# Binding a charged strand edge on chorismate pyruvate-lyase

An exposed β-strand offers a binder backbone hydrogen bonds, but when its side chains are charged, the binder must also compensate for the water it strips from them. That was the problem posed by this site on the probable chorismate pyruvate-lyase of Halothiobacillus sp., where arginines and glutamates lay among aliphatic and aromatic side chains.

Target sequence: MNHKRSLPAWRIPRALRPFVLERGSLTAKLNAACTNGEIRVRVLREGWGWATAEEYRRLSLKSARMWIREVELYCDNQCWVYARSLTPPATYRRLRQRFNTLGNRPLGELLFKWRGQQRGAIDIRLNHGRIERSSCFTIFGYPLWVSETFAFTDSPGQNG

Starting design, an 89-residue minibinder: MEELKEKLYKKYKPIIEKFAKEEGYKKIKILPVIPWFDKLALSFDFKDKDGKKKVGRLYFKNGKIVDYASANEDADKFLEKLFLEDKKQ

Structure prediction before any mutation:
Amino acid sequence: MNHKRSLPAWRIPRALRPFVLERGSLTAKLNAACTNGEIRVRVLREGWGWATAEEYRRLSLKSARMWIREVELYCDNQCWVYARSLTPPATYRRLRQRFNTLGNRPLGELLFKWRGQQRGAIDIRLNHGRIERSSCFTIFGYPLWVSETFAFTDSPGQNG
Amino acid sequence: MEELKEKLYKKYKPIIEKFAKEEGYKKIKILPVIPWFDKLALSFDFKDKDGKKKVGRLYFKNGKIVDYASANEDADKFLEKLFLEDKKQ
């Protein structure tokens, strides 16, 4: 496991800090910032697959097939966030009905509405020059991992 | 880079359109190639046979397919085939 420290707040671009450091629903905060409408979700991938070797190592996961969901969150025609979740088989089986009814809604938005939800520490790193945050959520002791990578390098609405 | 984006778009657009026609998908829209992290991405939007909006995506490094994604099973298999054929280079 790589135990590198989370990026300190001063290394996060100032305009992104309120979003990157949000411990509640990121989607709700993004909706409030999207002045021309609400955040739209495009589901890029959803199904069983393997996480990357880096993900298994970084997140201290046992090598196993994961339920992988990847989405992009758009304000108007501009991608603001790329989100990826890794759900172990036991967690998926426990939450199957919730995943089956999720549709095009962002998983992170629904997690905060679920009883028994606990969010672990937010780990922040650079991922190819972009701010990525990740954390483990536990629902009644069943873990899943969510990461969000911000499309901006300096301010909302810019791609770098 | 702009030349590479255009080459990839021109190469894959007709291939994706043929797939969509053969599967009977509607409202196909192939998007321009854009940067995506350390890769280039080519996306297409379509409605599946149930009328639900779906996305397919190819990811490129140095002009070669390095990954693909779709939540639609048929599109996922199609993209996997393209990926495997491209690896035989």

All structures and binding effects described here were predicted by computation, and none was measured in a laboratory.

In the starting model, binder residues 67 to 70 ran alongside a target strand. The binder's Asp67 formed a salt bridge with target Arg45, while its Tyr68 made a backbone hydrogen bond to that arginine and its Ala69 rested against it. Binder Ser70 paired backbone to backbone with target Leu44.

On the binder's sheet, Asp45 formed a salt bridge with target Arg42, Val55 lay against the same arginine, and Arg57 reached target Glu72. Further along, binder Trp36 hydrogen-bonded to that glutamate and leaned on target Tyr82, while binder Phe37 and Asp38 met the surface around target His128.

Each mutant was made from the best design so far, the current lead, and compared with it.

## The pairing strand and its surroundings

With histidine in place of binder Asn72, the first mutant was predicted to bind less tightly than the starting design. This loop asparagine had no lasting contact with the target, yet the mutant could not be placed on the target with confidence. The contacts did not explain the loss.

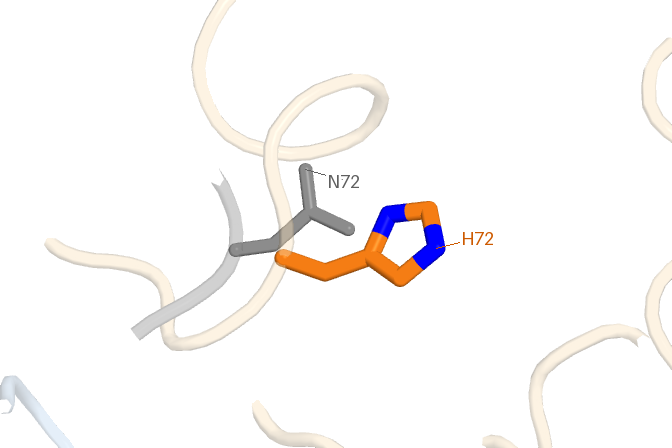
Histidine in place of binder Asn72, with the old side chain gray and the new one orange; target residues, blue in close-ups, were too distant to draw. Throughout, dashed lines are the polar contacts of just the one model drawn; the text follows the consensus of the predictions, so the two can differ.

Once alanine was introduced in place of Arg57, on strand 4, the design became a weaker binder in the prediction. The arginine had lain against target Leu44 and formed a salt bridge with target Glu72, although it also sat near the positive charge of target Arg42. Alanine left no reliable binding arrangement, suggesting that the favorable contacts had outweighed that repulsion.

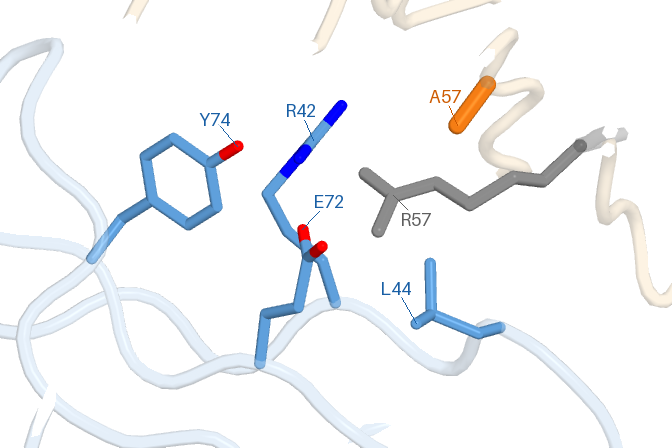
Alanine in place of binder Arg57, with target Arg42, Leu44, Glu72 and Tyr74.

Isoleucine in place of Tyr68, on the binder's strand 5, was evaluated next, and the computed effect on binding was unfavorable. Tyrosine had made a backbone hydrogen bond to target Arg45, whereas the mutant's position on the target was uncertain. Isoleucine offers the same backbone groups, so the cost was probably indirect, perhaps arising from how the side chain supported the strand.

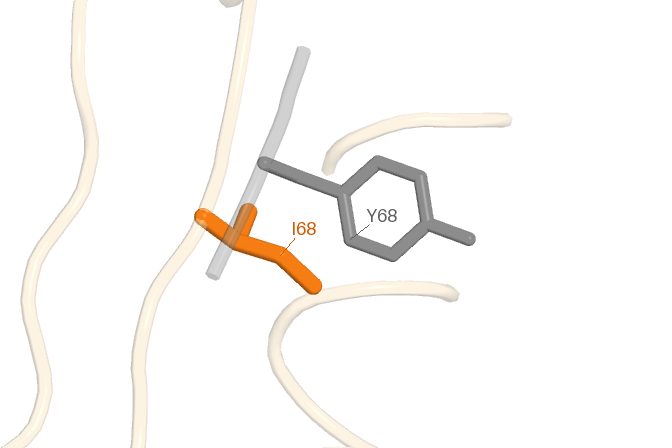
Isoleucine in place of binder Tyr68, with no target residue near enough to draw.

Phenylalanine in place of the same Tyr68 left predicted binding about level with the current lead. The backbone hydrogen bond to target Arg45 survived. Together, the two substitutions suggested that the aromatic ring mattered and its hydroxyl was dispensable. The starting design remained the current lead.

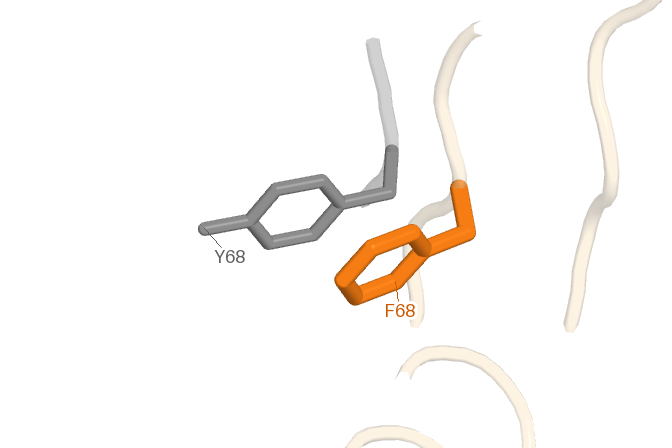
Phenylalanine in place of binder Tyr68, with no target residue within drawing range.

## The sheet face and the aromatic loop

With glutamate in place of Lys53, on strand 4, the binder was expected to hold the target more tightly. Neither side chain made a steady contact with it, so no direct interaction accounted for the gain. Reversing the charge may have suited the arginine-rich target surface at longer range. This mutant became the current lead.

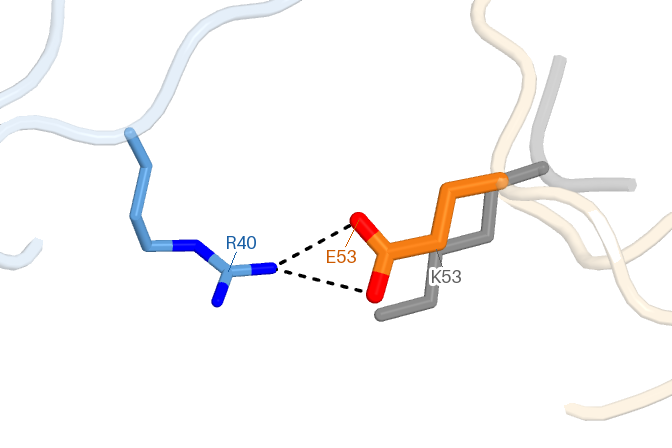
Glutamate in place of binder Lys53, with target Arg40.

Once alanine stood in place of Val55, on the same strand, the design became a far weaker binder by prediction. Valine had pressed against target Arg42, and with alanine no dependable complex emerged. Arginine has a hydrocarbon stem beneath its charged tip, and removing two methyl groups from the binder plausibly took away its nonpolar support.

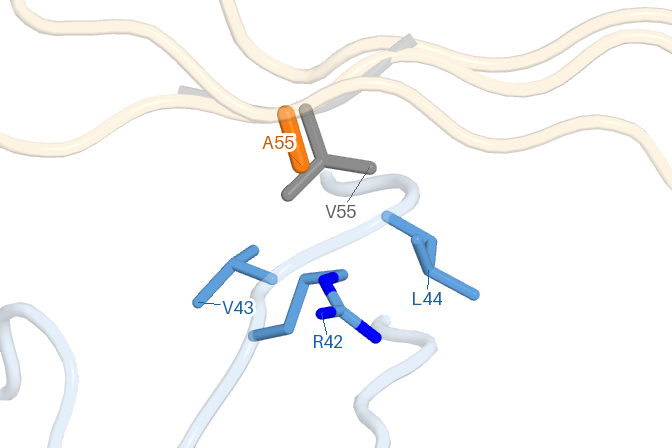
Alanine in place of binder Val55, with target Arg42, Val43 and Leu44.

Alanine in place of binder Phe37 and phenylalanine in place of binder Tyr68 were evaluated together, and the prediction was strongly unfavorable. In the current lead, the Phe37 ring reached from its loop to target Tyr82, Asn127, His128 and Thr149, and Tyr68 kept its backbone bond to target Arg45. The mutant could not be positioned reliably. Because the edit at 68 had been about neutral alone, losing the ring at 37 was the likelier cause.

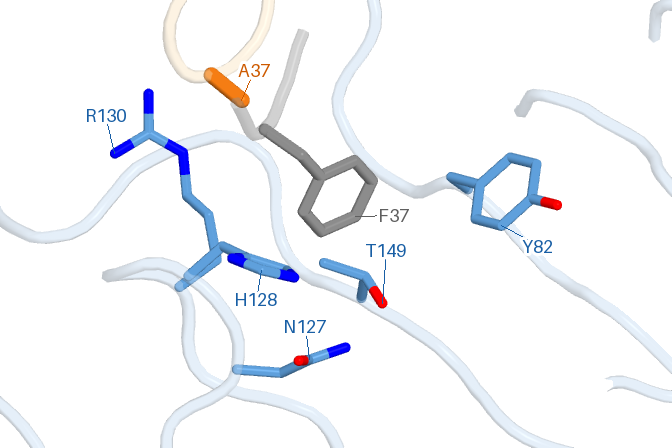
Alanine in place of binder Phe37, with target Tyr82, Asn127, His128, Arg130 and Thr149.

## Along the target strand from Arg42 to Glu46

Lysine in place of Glu23 and serine in place of Ala69, made together on the binder, moved predicted binding up. Position 23, in helix 1, had no persistent target contact before or after. On strand 5, serine kept alanine's contact with target Arg45 and added a hydrogen bond to the backbone of target Leu44.

A small hydroxyl-bearing side chain can satisfy an exposed backbone group without needing much room, which made serine a plausible source of the gain. Neither edit was tried alone, however, so the credit could not be assigned. Both were carried into the current lead.

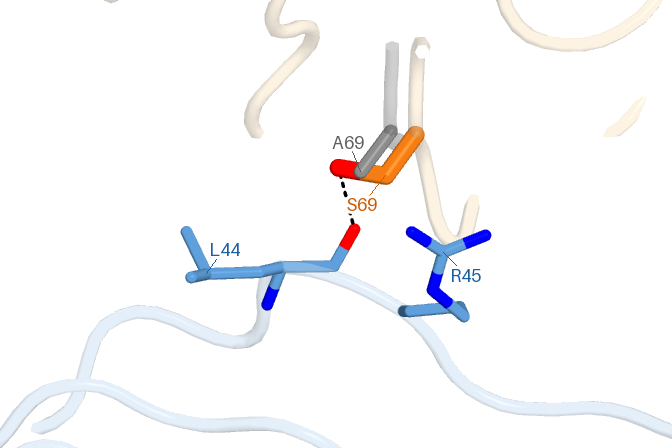
Serine in place of binder Ala69, with target Leu44 and Arg45.

With tyrosine in place of Ser43, on strand 3, the binder was predicted to bind much less tightly. Serine had only grazed target Arg42, and the mutant had no well-defined placement. A large ring may have crowded the space between the binder's sheet and the target.

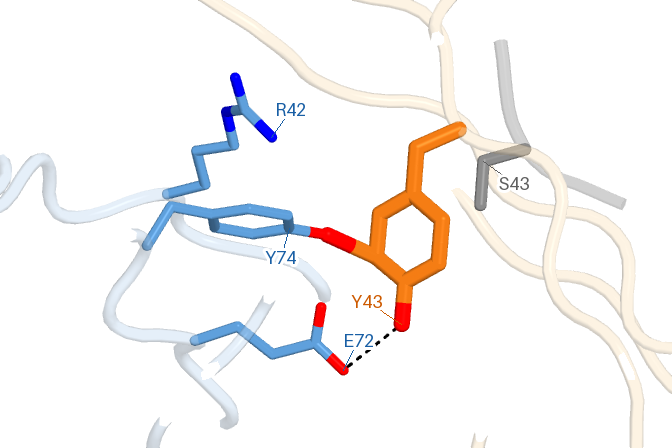
Tyrosine in place of binder Ser43, with target Arg42, Glu72 and Tyr74.

Once glutamate was put in place of that same Ser43, the modelled binder became far weaker than the current lead. An acid beside target Arg42 could in principle have turned serine's slight contact into a salt bridge, but no trustworthy complex appeared. Since an aromatic and an acidic side chain both fared badly, limited room was the simplest shared explanation.

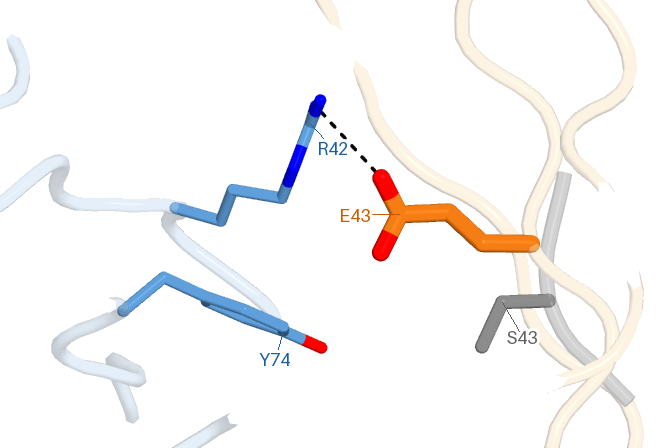
Glutamate in place of binder Ser43, with target Arg42 and Tyr74.

Leucine in place of Ala71, in the binder loop after strand 5, was computed to be strongly unfavorable for binding. Alanine had brushed target Val43, Leu44 and Glu46, and with leucine the binder's location became uncertain. Light contact need not mean an empty pocket, and the extra bulk may have pushed the neighboring paired backbones apart.

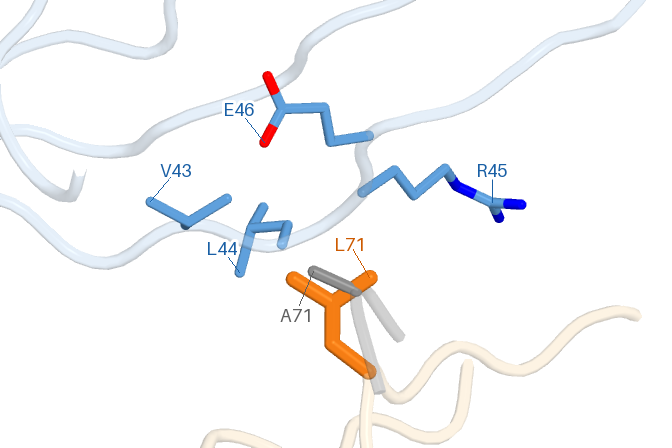
Leucine in place of binder Ala71, with target Val43, Leu44, Arg45 and Glu46.

## The surfaces at target His128 and Arg42

Leucine in place of binder Phe37 brought predicted binding down relative to the current lead. Where phenylalanine had spanned target Tyr82, Asn127, His128 and Thr149, leucine reached only His128. Hydrophobic character alone therefore seemed insufficient. As the earlier alanine mutant had hinted, this patch appeared to need the breadth of a flat ring.

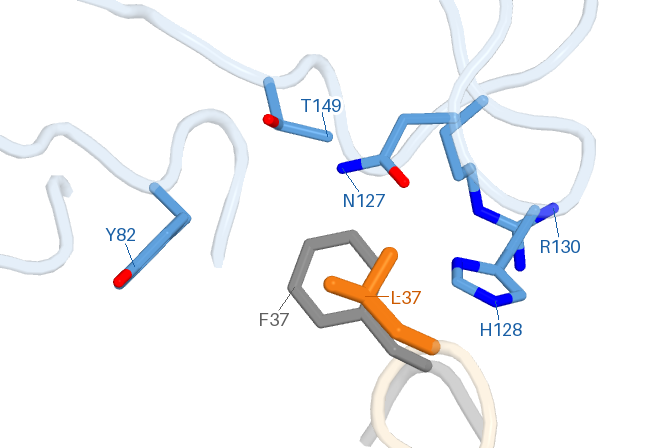
Leucine in place of binder Phe37, with target Tyr82, Asn127, His128, Arg130 and Thr149.

With leucine in place of Asp38 and isoleucine in place of Val55, the binder was expected to bind far less tightly. The loop aspartate had rested on target His128 and the valine on target Arg42, but the mutant found no convincing fit. Leucine removed a charge beside the histidine, while isoleucine added bulk beside the arginine. Either or both could have been responsible.

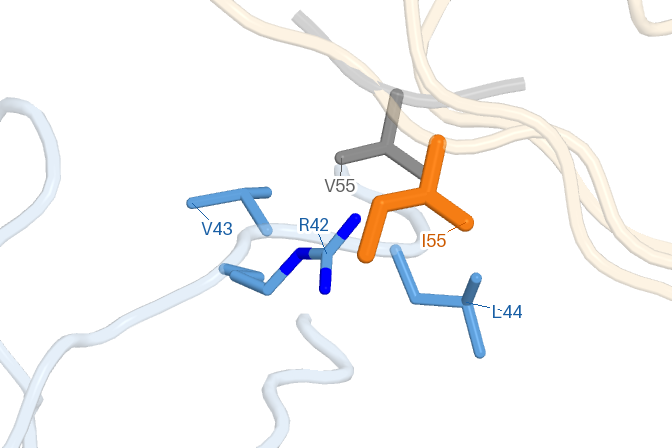
Isoleucine in place of binder Val55, with target Arg42, Val43 and Leu44.

## The flanking helix and the sheet

Once proline was introduced in place of Glu73, at the start of the binder's helix 2, the design became a tighter binder in the prediction. Neither residue steadily touched the target, so the contacts offered no explanation. Proline restricts backbone motion and is often well suited to a helix's first turn, where it may have steadied the adjoining interface loop. The edit joined the current lead.

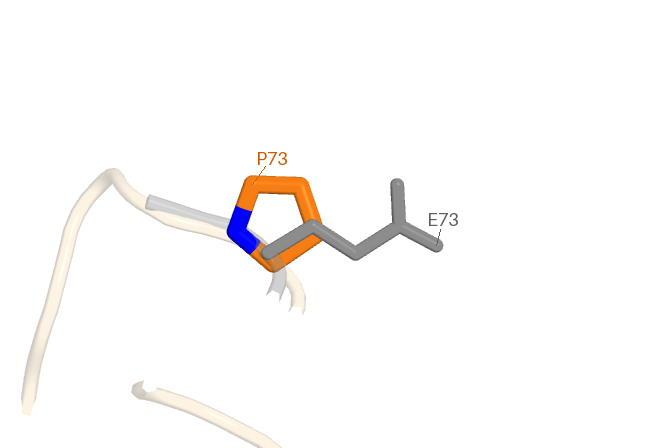
Proline in place of binder Glu73, with no target residue close enough to show.

Leucine in place of Asp76, in the same helix, was evaluated, and the predicted effect on binding was favorable. Again, neither the old nor the new residue held a contact with the target. Leucine generally favors helices more than aspartate does and might have improved packing within the binder, though this remained an inference. It too was kept in the current lead.

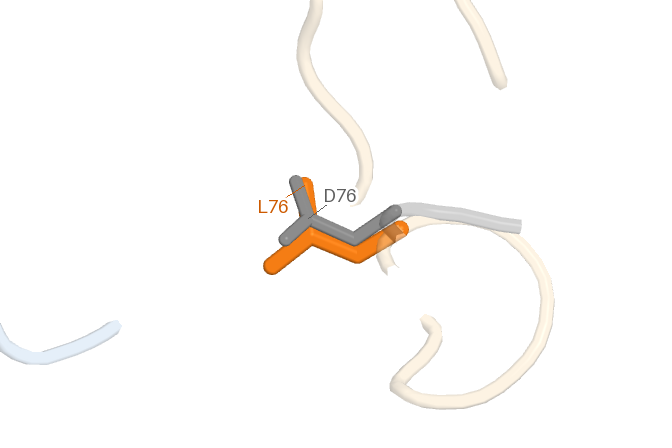
Leucine in place of binder Asp76, with no target residue near enough to appear.

Valine in place of Leu31 and asparagine in place of Arg57, on the binder's strands 1 and 4, sent predicted binding sharply down. Leucine had only skimmed target Arg42. The binder's arginine, close to that same residue, had contacted target Leu44 and paired with target Glu72. The mutant's binding arrangement was unresolved. Short, neutral asparagine could not preserve a salt bridge, which fitted the earlier alanine result, but a contribution from the valine could not be excluded. Neither edit was kept.

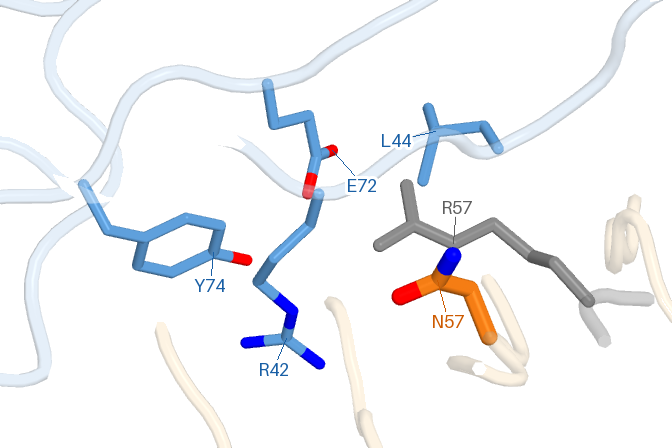
Asparagine in place of binder Arg57, with target Arg42, Leu44, Glu72 and Tyr74.

## The whole interface

The best design overall carried lysine in place of Glu23, glutamate in place of Lys53, serine in place of Ala69, proline in place of Glu73 and leucine in place of Asp76. It was predicted to bind far better than the starting design, and its interface was modelled with confidence.

Final sequence: MEELKEKLYKKYKPIIEKFAKEKGYKKIKILPVIPWFDKLALSFDFKDKDGKEKVGRLYFKNGKIVDYSSANPDALKFLEKLFLEDKKQ

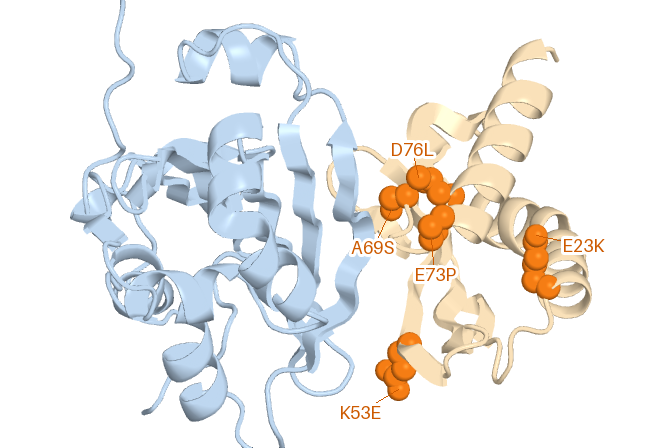
The final complex, with the target pale blue, the binder pale orange and the side chains that differed from the start as orange spheres.

The predictions favored a binder that paired with the target strand at Leu44 and Arg45 and met the surrounding charges with opposite ones. On the binder, that meant an aromatic residue at 68, the backbone bond from Ser70 and possibly the hydroxyl of Ser69. It also meant keeping binder Asp45, Asp67 and Arg57 opposite target Arg42, Arg45 and Glu72, respectively. Binder Val55 supplied nonpolar contact with target Arg42, while binder Trp36 and Phe37 covered the patch around target Tyr82. Binder positions 36, 45, 67 and 70 were never varied, so their roles rested on modelled contacts alone.

Away from direct contact, the predictions favored glutamate at binder position 53, proline at 73 and leucine at 76. They disfavored larger side chains at 43 and 71, loss of the ring at 37 or 68, shortening of Val55 or Arg57, and histidine at 72.